Reading a nanobody interface on YtxJ, one swap at a time

The target is the bacillithiol system redox-active protein YtxJ from Crocinitomicaceae; the sequence shown may be one domain of it.

Target sequence: MGLFSYGKSNSKKLDWIEISSIEELDQAIEKSMDEPSIFFKHSTRCSISSMALNRFESDWGEDCQGNLYFIDLIKNRDVSNALADKANVHHQSPQVIVLKSKERVFNASHSAISATEIFEKIN

Starting nanobody: QVQLQESGGGLVQPGGSLRLSCAASGSIGSEVNMGWYRQAPGKQREPVAISFSSGSLEYAEPVKGRFTISRDNAQNKVYLQMNSLKPEDTAVYYCWLFDEEVEEESWGQGTQVTVSS

Co-folded model of the target and the binder:
């Protein structure tokens, strides 16, 4: 299914953990020692970012493991910059970054963001 | 701040073609996405085609195979070649730019495309 869904959103609400500080980011990185940490960087002012988020939510399965973290790129640019630095990933919007044991194992931006691909990578 | 100026709209018969152009000026960053949205009367604005800073392209399903987006990064222009136009393509077409460094959208004033017999 393409990024540009025509009509109303079909996304499902997921258990997002919002990260709003460097301290919360560091905690989420540490938690990647236990389960994968999936960071979704989202711009609330960008319709493309909203479409990518909706598609991700629709495709994320209940049997997917890992903790879902949400970073608001408008409110928490400092968190986004810190994550880019710590994961050694060039910032793009929207962007997903996946850490396991504090190591980056996957990243994708824009239309390349795929919940199915992430699921296959971490399972 | 970024300013966008569209051109190329007009009245065309079904099956015809139009080419839209958009020039961006102002403080344009090095990491920008550019593209086209449209809004038909009584409907919400919807994306048509996007050229991402990565070079990736995305098209709305109703326009795939008929519309082609292209981009001149040196001149900060984006184009939409619209072929095999249908009455349902009638809309105001808006140039769109998103600057990833500052997380800001910019919109043009729109250009009318009317496809009618």
């Amino acid at each position: 299914m393409g990024l540009f869904s025509y009509g109303k959103s079909n996304s499902k609400k997921l258990d997002w953990i919002e990260i709003s500080s460097i301290e919360e980011l560091d905690q989420a990185i540490e938690k990647s020692m236990d389960e994968p940490s999936i960071f979704f960087k989202h711009s609330t002012r960008c319709s493309i970012s909203s479409m990518a988020l909706n598609r991700f939510e629709s495709d994320w399965g209940e049997d997917c493991q890992g903790n879902l973290y949400f970073i608001d790129l408008i409110k928490n640019r400092d968190v986004s910059n810190a994550l880019a630095d710590k994961a050694n990933v060039h910032h793009q919007s929207p962007q997903v970054i996946v850490l396991k044991s504090k190591e980056r194992v996957f990243n994708a931006s824009h239309s390349a963001i795929s919940a199915t691909e992430i699921f296959e990578k971490i399972n | 701040q970024v300013q966008l100026q569209e051109s190329g709209g007009g009245l065309v018969q079904p099956g015809g073609s139009l080419r839209l152009s958009c020039a961006a000026s102002g403080s344009i960053g090095s990491e920008v996405n550019m593209g086209w949205y449209r809004q038909a009367p009584g409907k919400q604005r919807e994306p048509v085609a996007i050229s991402f800073s990565s070079g990736s392209l995305e098209y709305a399903e109703p326009v795939k195979g008929r519309f082609t987006i292209s981009r001149d990064n040196a001149q900060n222009k984006v184009y939409l070649q619209m072929n095999s136009l249908k009455p349902e393509d009638t809309a105001v077409y808006y140039c769109w730019l998103f600057d990833e460094e500052v997380e800001e959208e910019s919109w043009g004033q729109g250009t009318q495309v009317t496809v009618s017999s």

Every structure and every binding effect described here is computed, and nothing has been measured in a laboratory.

Counting residues straight along each chain, the nanobody's Ile50 in CDR2 packs on the target's Phe4 and Ile48. Its Glu100 in CDR3 packs on the target's Gln92, hydrogen-bonds through its side chain to His110 and the backbone of Ser93, and through its own backbone to His91. What happens to this first incumbent with Ile50Arg + Glu100Leu? The double mutant is a poorer predicted binder, so the incumbent stays. Neither new side chain is placed with confidence. A likely reason is that arginine brings charge to a greasy spot while leucine cannot replace glutamate's side-chain hydrogen bonds, though the pair cannot say which swap matters more.

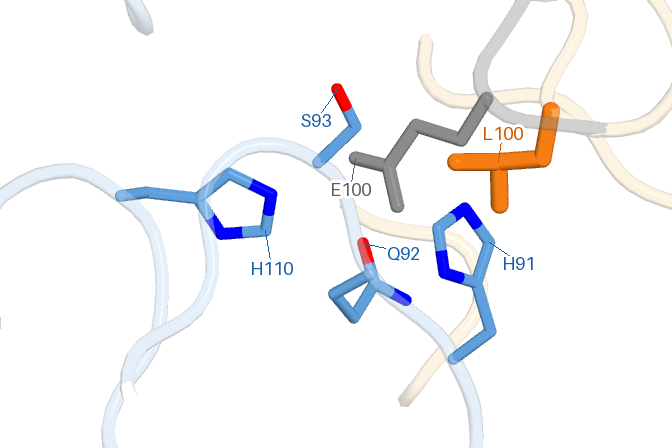
Close-up of Glu100Leu near the target's His91, Gln92, Ser93 and His110, with the old side chain in gray, the new one in orange and the target's residues in blue. Throughout, dashed lines are the polar contacts of just the one model drawn; the text counts only contacts that most of the models share.

The nanobody's Phe52, in CDR2, packs on the target's Ile48 and His110, while Glu101 in CDR3 uses its backbone to hydrogen-bond to the target's Arg77. Can both positions take a neutral, polar glutamine, as in Phe52Gln + Glu101Gln? By the score this mutant is far inferior, and the incumbent is kept. The model gives no trustworthy placement for either glutamine. Losing the aromatic ring at 52 probably contributes, but the two swaps are not separated.

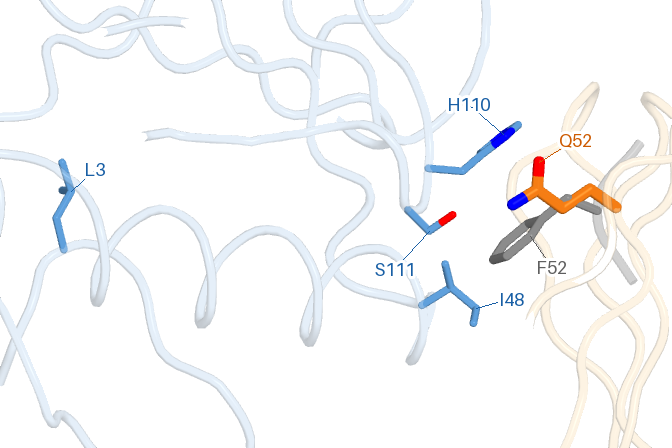
Close-up of Phe52Gln with the target's Leu3, Ile48, His110 and Ser111.

Phe98 sits in CDR3 of the nanobody and packs on the target's Cys46. Does Phe98Tyr, which keeps the ring and adds a hydroxyl, change much? It is computed to be favorable, and the tyrosine is carried forward in a new incumbent. Tyr98 hydrogen-bonds to the target's Ser43 and packs on Arg45 and Cys46. Nearby, the binder's Glu103 trades a hydrogen bond to Ser43 for one from its backbone to Arg45, and Glu105 no longer packs on Cys46. The added polar group, reaching a polar neighbor, is the likely gain.

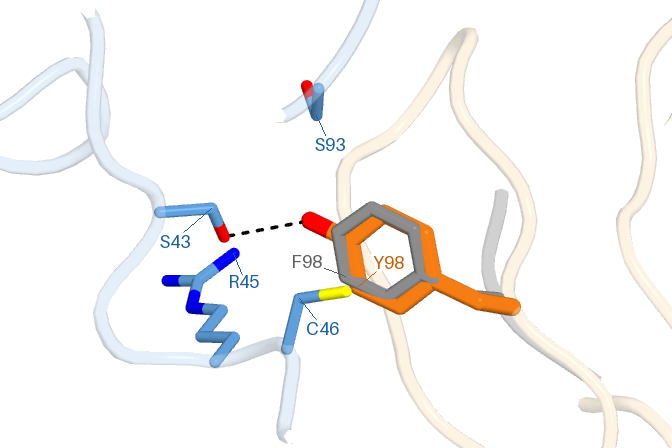
Close-up of Phe98Tyr with the target's Ser43, Arg45, Cys46 and Ser93.

Next comes a small residue in CDR2: the nanobody's Ser53, which only grazes the target's Gln92 and His110. Is there room for a somewhat larger polar side chain, Ser53Asn? The swap is expected to hurt, and the incumbent remains. Asn53 makes no steady contact with the target, but since serine's own contact is so slight, the contacts do not really explain the result.

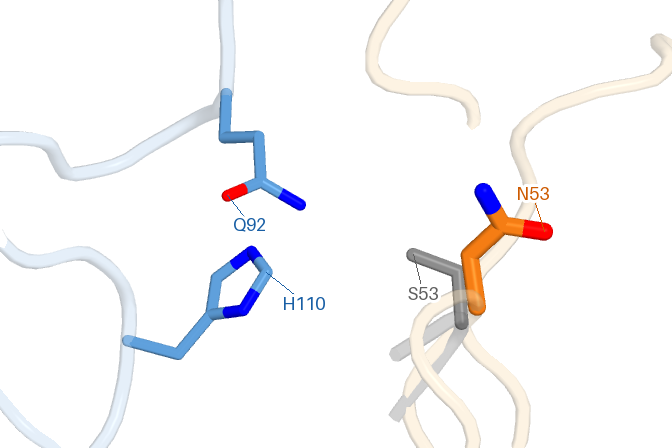
Close-up of Ser53Asn with the target's Gln92 and His110.

Phe52 returns, now packing on the target's Ser111 as well as on Ile48 and His110. If a ring suits this place, would the bigger one in Phe52Trp suit it better? The mutant scores about level with the incumbent, which is therefore retained. Trp52 still packs on Ile48 and His110 but not on Ser111. Other binder residues shift too: Glu31 gains a hydrogen bond to Gln92, Tyr98 packs on Ser93 rather than Arg45, and Glu103 packs on Arg77 but loses its backbone bond to Arg45. These gains and losses may roughly cancel.

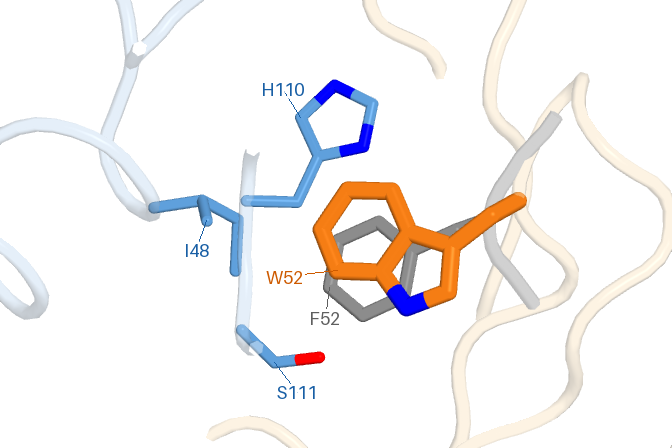
Close-up of Phe52Trp with the target's Ile48, His110 and Ser111.

Near the end of CDR3, the nanobody's Glu105 uses its side chain to hydrogen-bond to both the backbone and the side chain of the target's Ser47. Could an uncharged aromatic residue do this job, as in Glu105Tyr? The swap is computed to be strongly unfavorable, and the incumbent stands. The model cannot place Tyr105 reliably. Tyrosine lacks glutamate's negative charge and its carboxylate, which is probably what Ser47 responds to.

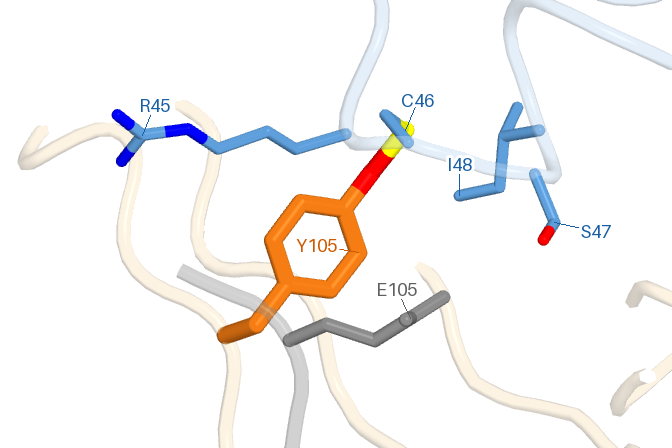
Close-up of Glu105Tyr with the target's Arg45, Cys46, Ser47 and Ile48.

Ser56, in the binder's CDR2, just brushes the target's Ser111. Is a larger, greasy side chain, Ser56Leu, worth having there? The answer is neutral: the mutant is predicted to bind about as well as the incumbent, which stays in place. Leu56 does pack on Ser111, and the binder's Glu103 picks up packing on Arg77. Perhaps a greasy group gains little against a small polar serine.

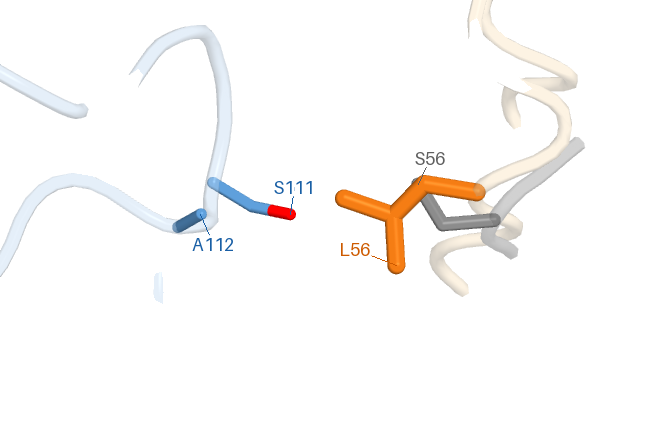
Close-up of Ser56Leu with the target's Ser111 and Ala112.

What if the same Ser56 becomes charged while Glu100 loses its charge, in Ser56Arg + Glu100Leu? In the incumbent, Ser56 still only brushes Ser111, and Glu100 packs on the target's Gln92 and His110 and hydrogen-bonds to His110. This mutant is a far poorer predicted binder, so neither swap is kept. Arg56 finds no steady contact. Leu100 packs on His91, Gln92 and Ser93, but the hydrogen bond to His110 is gone. Elsewhere the binder's Glu104 forms a salt bridge with Arg45, while Glu58 loses its packing on Phe4 and Glu103 its backbone bond to Arg45. Lost polar bonding at 100 is a plausible cause, though the swaps came together.

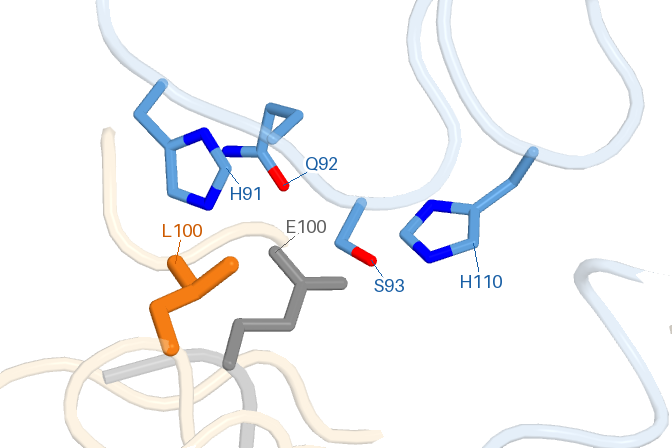
Close-up of Glu100Leu, from the mutant that also carries Ser56Arg, with the target's His91, Gln92, Ser93 and His110.

Back in CDR3, the incumbent's Tyr98 hydrogen-bonds to the target's Ser43 and packs on Arg45 and Cys46. Which counts for more, the hydroxyl or the size of the ring, when Tyr98Trp is tried? Neither wins clearly: the mutant comes out about equal by the score, and the tyrosine stays. Trp98 loses the bond to Ser43 but packs on Ser43, Arg45, Cys46 and Ser93, and the binder's Glu31 gains a hydrogen bond to Gln92. Broader aromatic packing may make up for the missing hydroxyl.

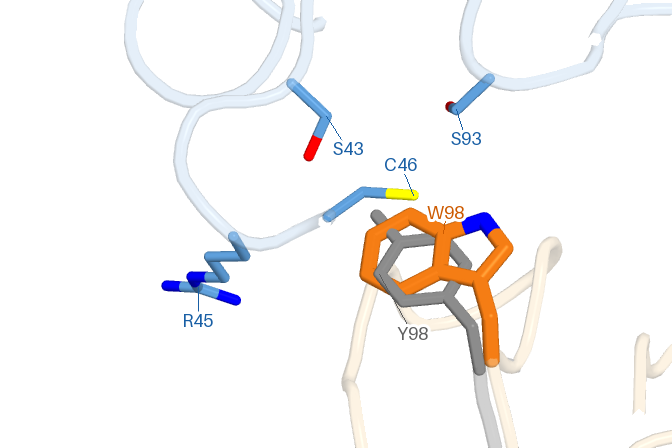
Close-up of Tyr98Trp with the target's Ser43, Arg45, Cys46 and Ser93.

The binder's Tyr59, in CDR2, lies at the margin of the interface, with only a faint touch on the target's Phe4. Does it matter if the ring is replaced by a small acid, Tyr59Asp? Hardly: the swap is expected neither to help nor to hurt noticeably, and the incumbent is unchanged. Asp59 touches Phe4 just as faintly, which fits a position that contributes little.

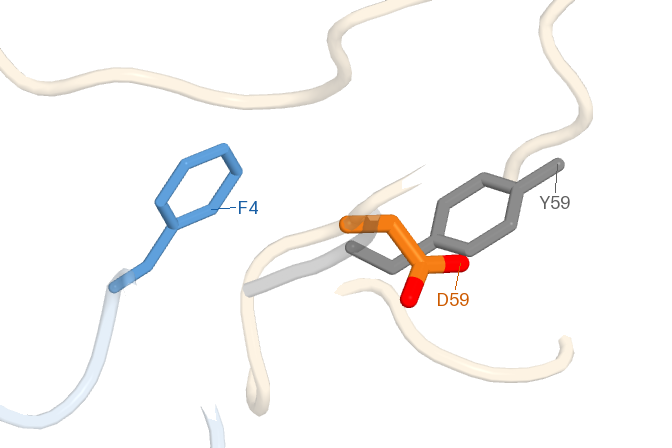
Close-up of Tyr59Asp with the target's Phe4.

Ile50 was earlier changed only alongside another residue. It packs on the target's Phe4 and Ile48, so how does a lone positive charge fare there, in Ile50Lys? It is computed to be highly unfavorable, and isoleucine is kept. Lys50 has no dependable placement in the model. Putting a charge against two greasy residues is the likely cost, and here no second swap clouds the reading.

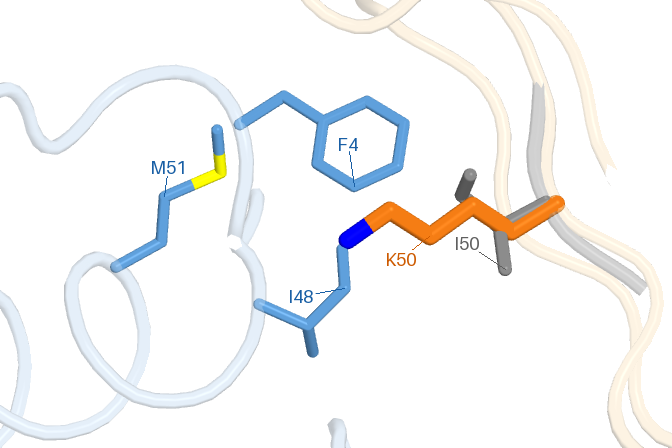
Close-up of Ile50Lys, with the mutant laid onto the earlier design's pose, and the target's Phe4, Ile48 and Met51.

Now take two positions with little direct contact. The nanobody's Val32, in CDR1, has no steady contact with the target, and Glu104, in CDR3, only skims Arg45. What does Val32Tyr + Glu104Asp do? The double mutant is a better predicted binder and becomes the incumbent, with both swaps carried forward. Yet Tyr32 still makes no steady contact and Asp104 still only skims Arg45. The changes appear elsewhere in the binder: Glu31 hydrogen-bonds to Gln92, Tyr98 packs on Ser93 and Glu103 packs on Arg77. The contacts do not show which swap is responsible.

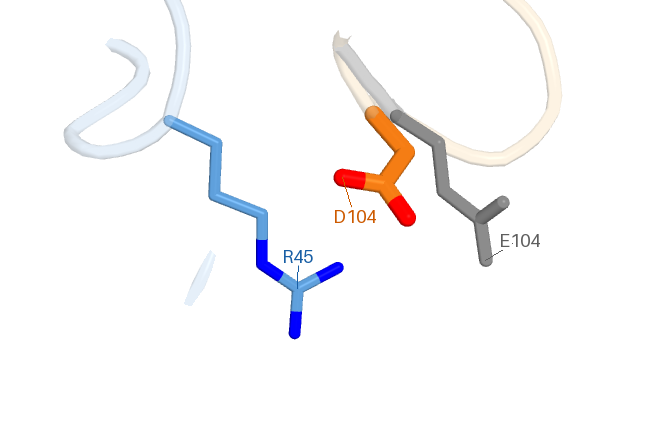
Close-up of Glu104Asp, from the mutant that also carries Val32Tyr, with the target's Arg45.

Arginine at 56 has so far been seen only with a partner. In the present incumbent, Ser56 makes no steady contact with the target, so does Ser56Arg alone find something useful? It does find a partner, yet the mutant is inferior by the score and the serine stays. Arg56 hydrogen-bonds to the target's Ser111, while the binder's Tyr37 loses its hydrogen bond to Ser47 and Glu105 its packing on Cys46. The new bond may not repay those losses.

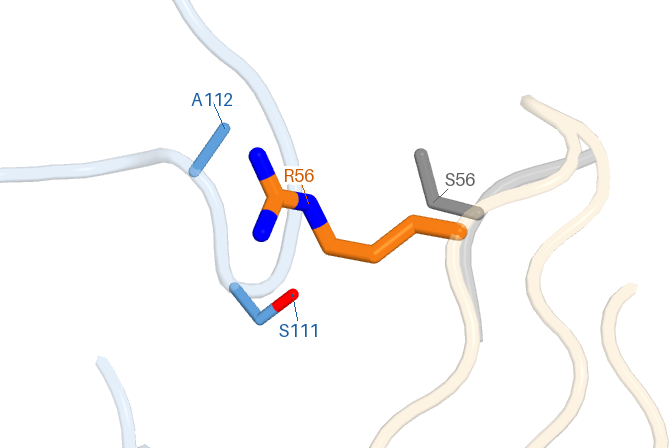
Close-up of Ser56Arg with the target's Ser111 and Ala112.

In CDR1, the nanobody's Asn33 lightly touches the target's His110. Would a compact, nonpolar ring be preferable, as in Asn33Pro? The swap is expected to help, and proline joins the incumbent. Pro33 packs on His110. In the binder's CDR2, Phe52 and Glu58 now pack on Ser111, and Ser53 hydrogen-bonds to Gln92. Against that, Glu31 loses its contacts with His90 and Gln92, and Tyr98 its packing on Arg45. Firmer nonpolar contact with His110 probably helps.

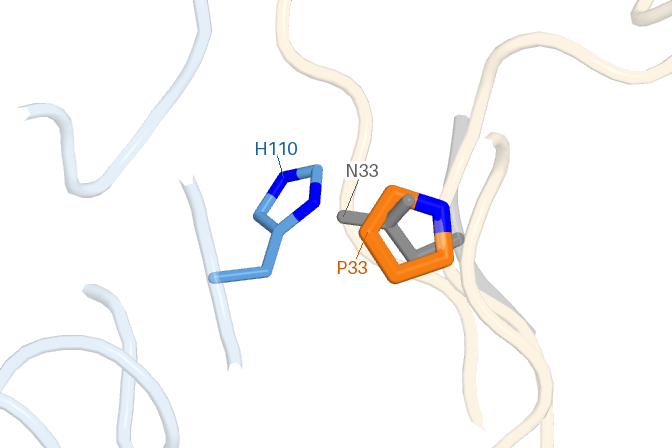
Close-up of Asn33Pro with the target's His110.

Does this changed background make Ser56Arg + Glu100Leu more acceptable? Ser56 again only brushes the target's Ser111, while Glu100 packs on Gln92 and uses its side chain to hydrogen-bond to His110 and the backbone of Ser93. The pair is once more far inferior by the score, and the incumbent holds. Neither new side chain is confidently placed. Leucine's inability to make glutamate's hydrogen bonds is again a reasonable suspicion, not an isolated cause.

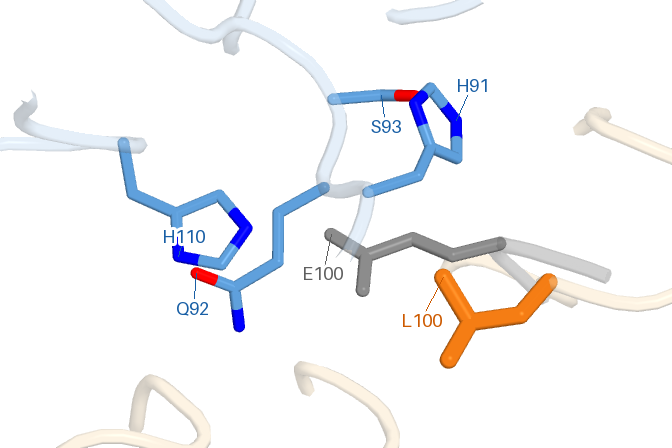
Close-up of Glu100Leu, from the mutant that also carries Ser56Arg, laid onto the earlier design's pose, with the target's His91, Gln92, Ser93 and His110.

Phe52 packs on the target's Ile48, His110 and Ser111. How much of that can a small side chain preserve, in Phe52Thr? Too little, it seems: the mutant is a poorer predicted binder, and phenylalanine is retained. Thr52 packs only on His110. The binder's Pro33 gains packing on Ile48 and Tyr98 regains Arg45, but these probably do not replace the lost aromatic surface.

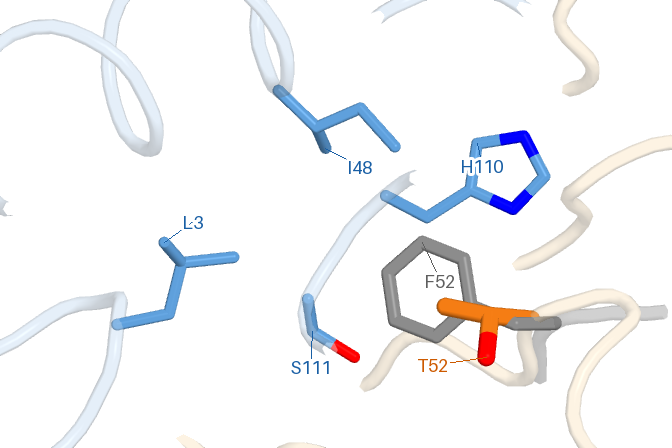
Close-up of Phe52Thr with the target's Leu3, Ile48, His110 and Ser111.

The best design therefore carries Val32Tyr, Asn33Pro, Phe98Tyr and Glu104Asp, and is predicted to be a far better binder than the starting nanobody.

Final nanobody: QVQLQESGGGLVQPGGSLRLSCAASGSIGSEYPMGWYRQAPGKQREPVAISFSSGSLEYAEPVKGRFTISRDNAQNKVYLQMNSLKPEDTAVYYCWLYDEEVEDESWGQGTQVTVSS

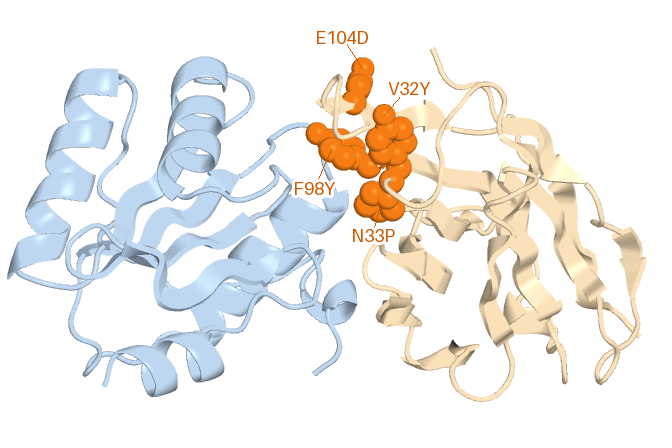
The whole final complex, with the target in pale blue, the binder in pale orange and the side chains that differ from the start as orange spheres.

What, then, do the predictions favor against this target? At binder position 50, a greasy side chain facing the target's Phe4 and Ile48: lysine alone is strongly unfavorable, and arginine fares badly in a pair. At 52, a large aromatic one: phenylalanine and tryptophan are about equal, threonine is worse, and glutamine fails in a pair. At 98, an aromatic ring, with tyrosine ahead of phenylalanine and level with tryptophan. At 33, proline against His110 is preferred to asparagine.

The acids of CDR3 deserve care. Glu105 bonds to Ser47, and tyrosine there is strongly unfavorable. Glu100 bonds to Ser93 and His110; leucine does badly every time, but always beside another swap, so its share is unproven. Glu103 touches several target residues, including Arg45, His91 and Ser93, and is worth keeping, though no swap tests it.

Other positions call for restraint. At 56, leucine is neutral and arginine unfavorable; at 53, serine is preferred to asparagine for reasons the contacts leave unclear; at 59, tyrosine and aspartate are interchangeable. Tyr32 and Asp104 help as a pair, with the credit unassigned. In short, the predictions favor greasy and aromatic side chains toward Phe4, Ile48 and His110, acids toward Ser47 and Ser93, and no positive charge at 50 or 56.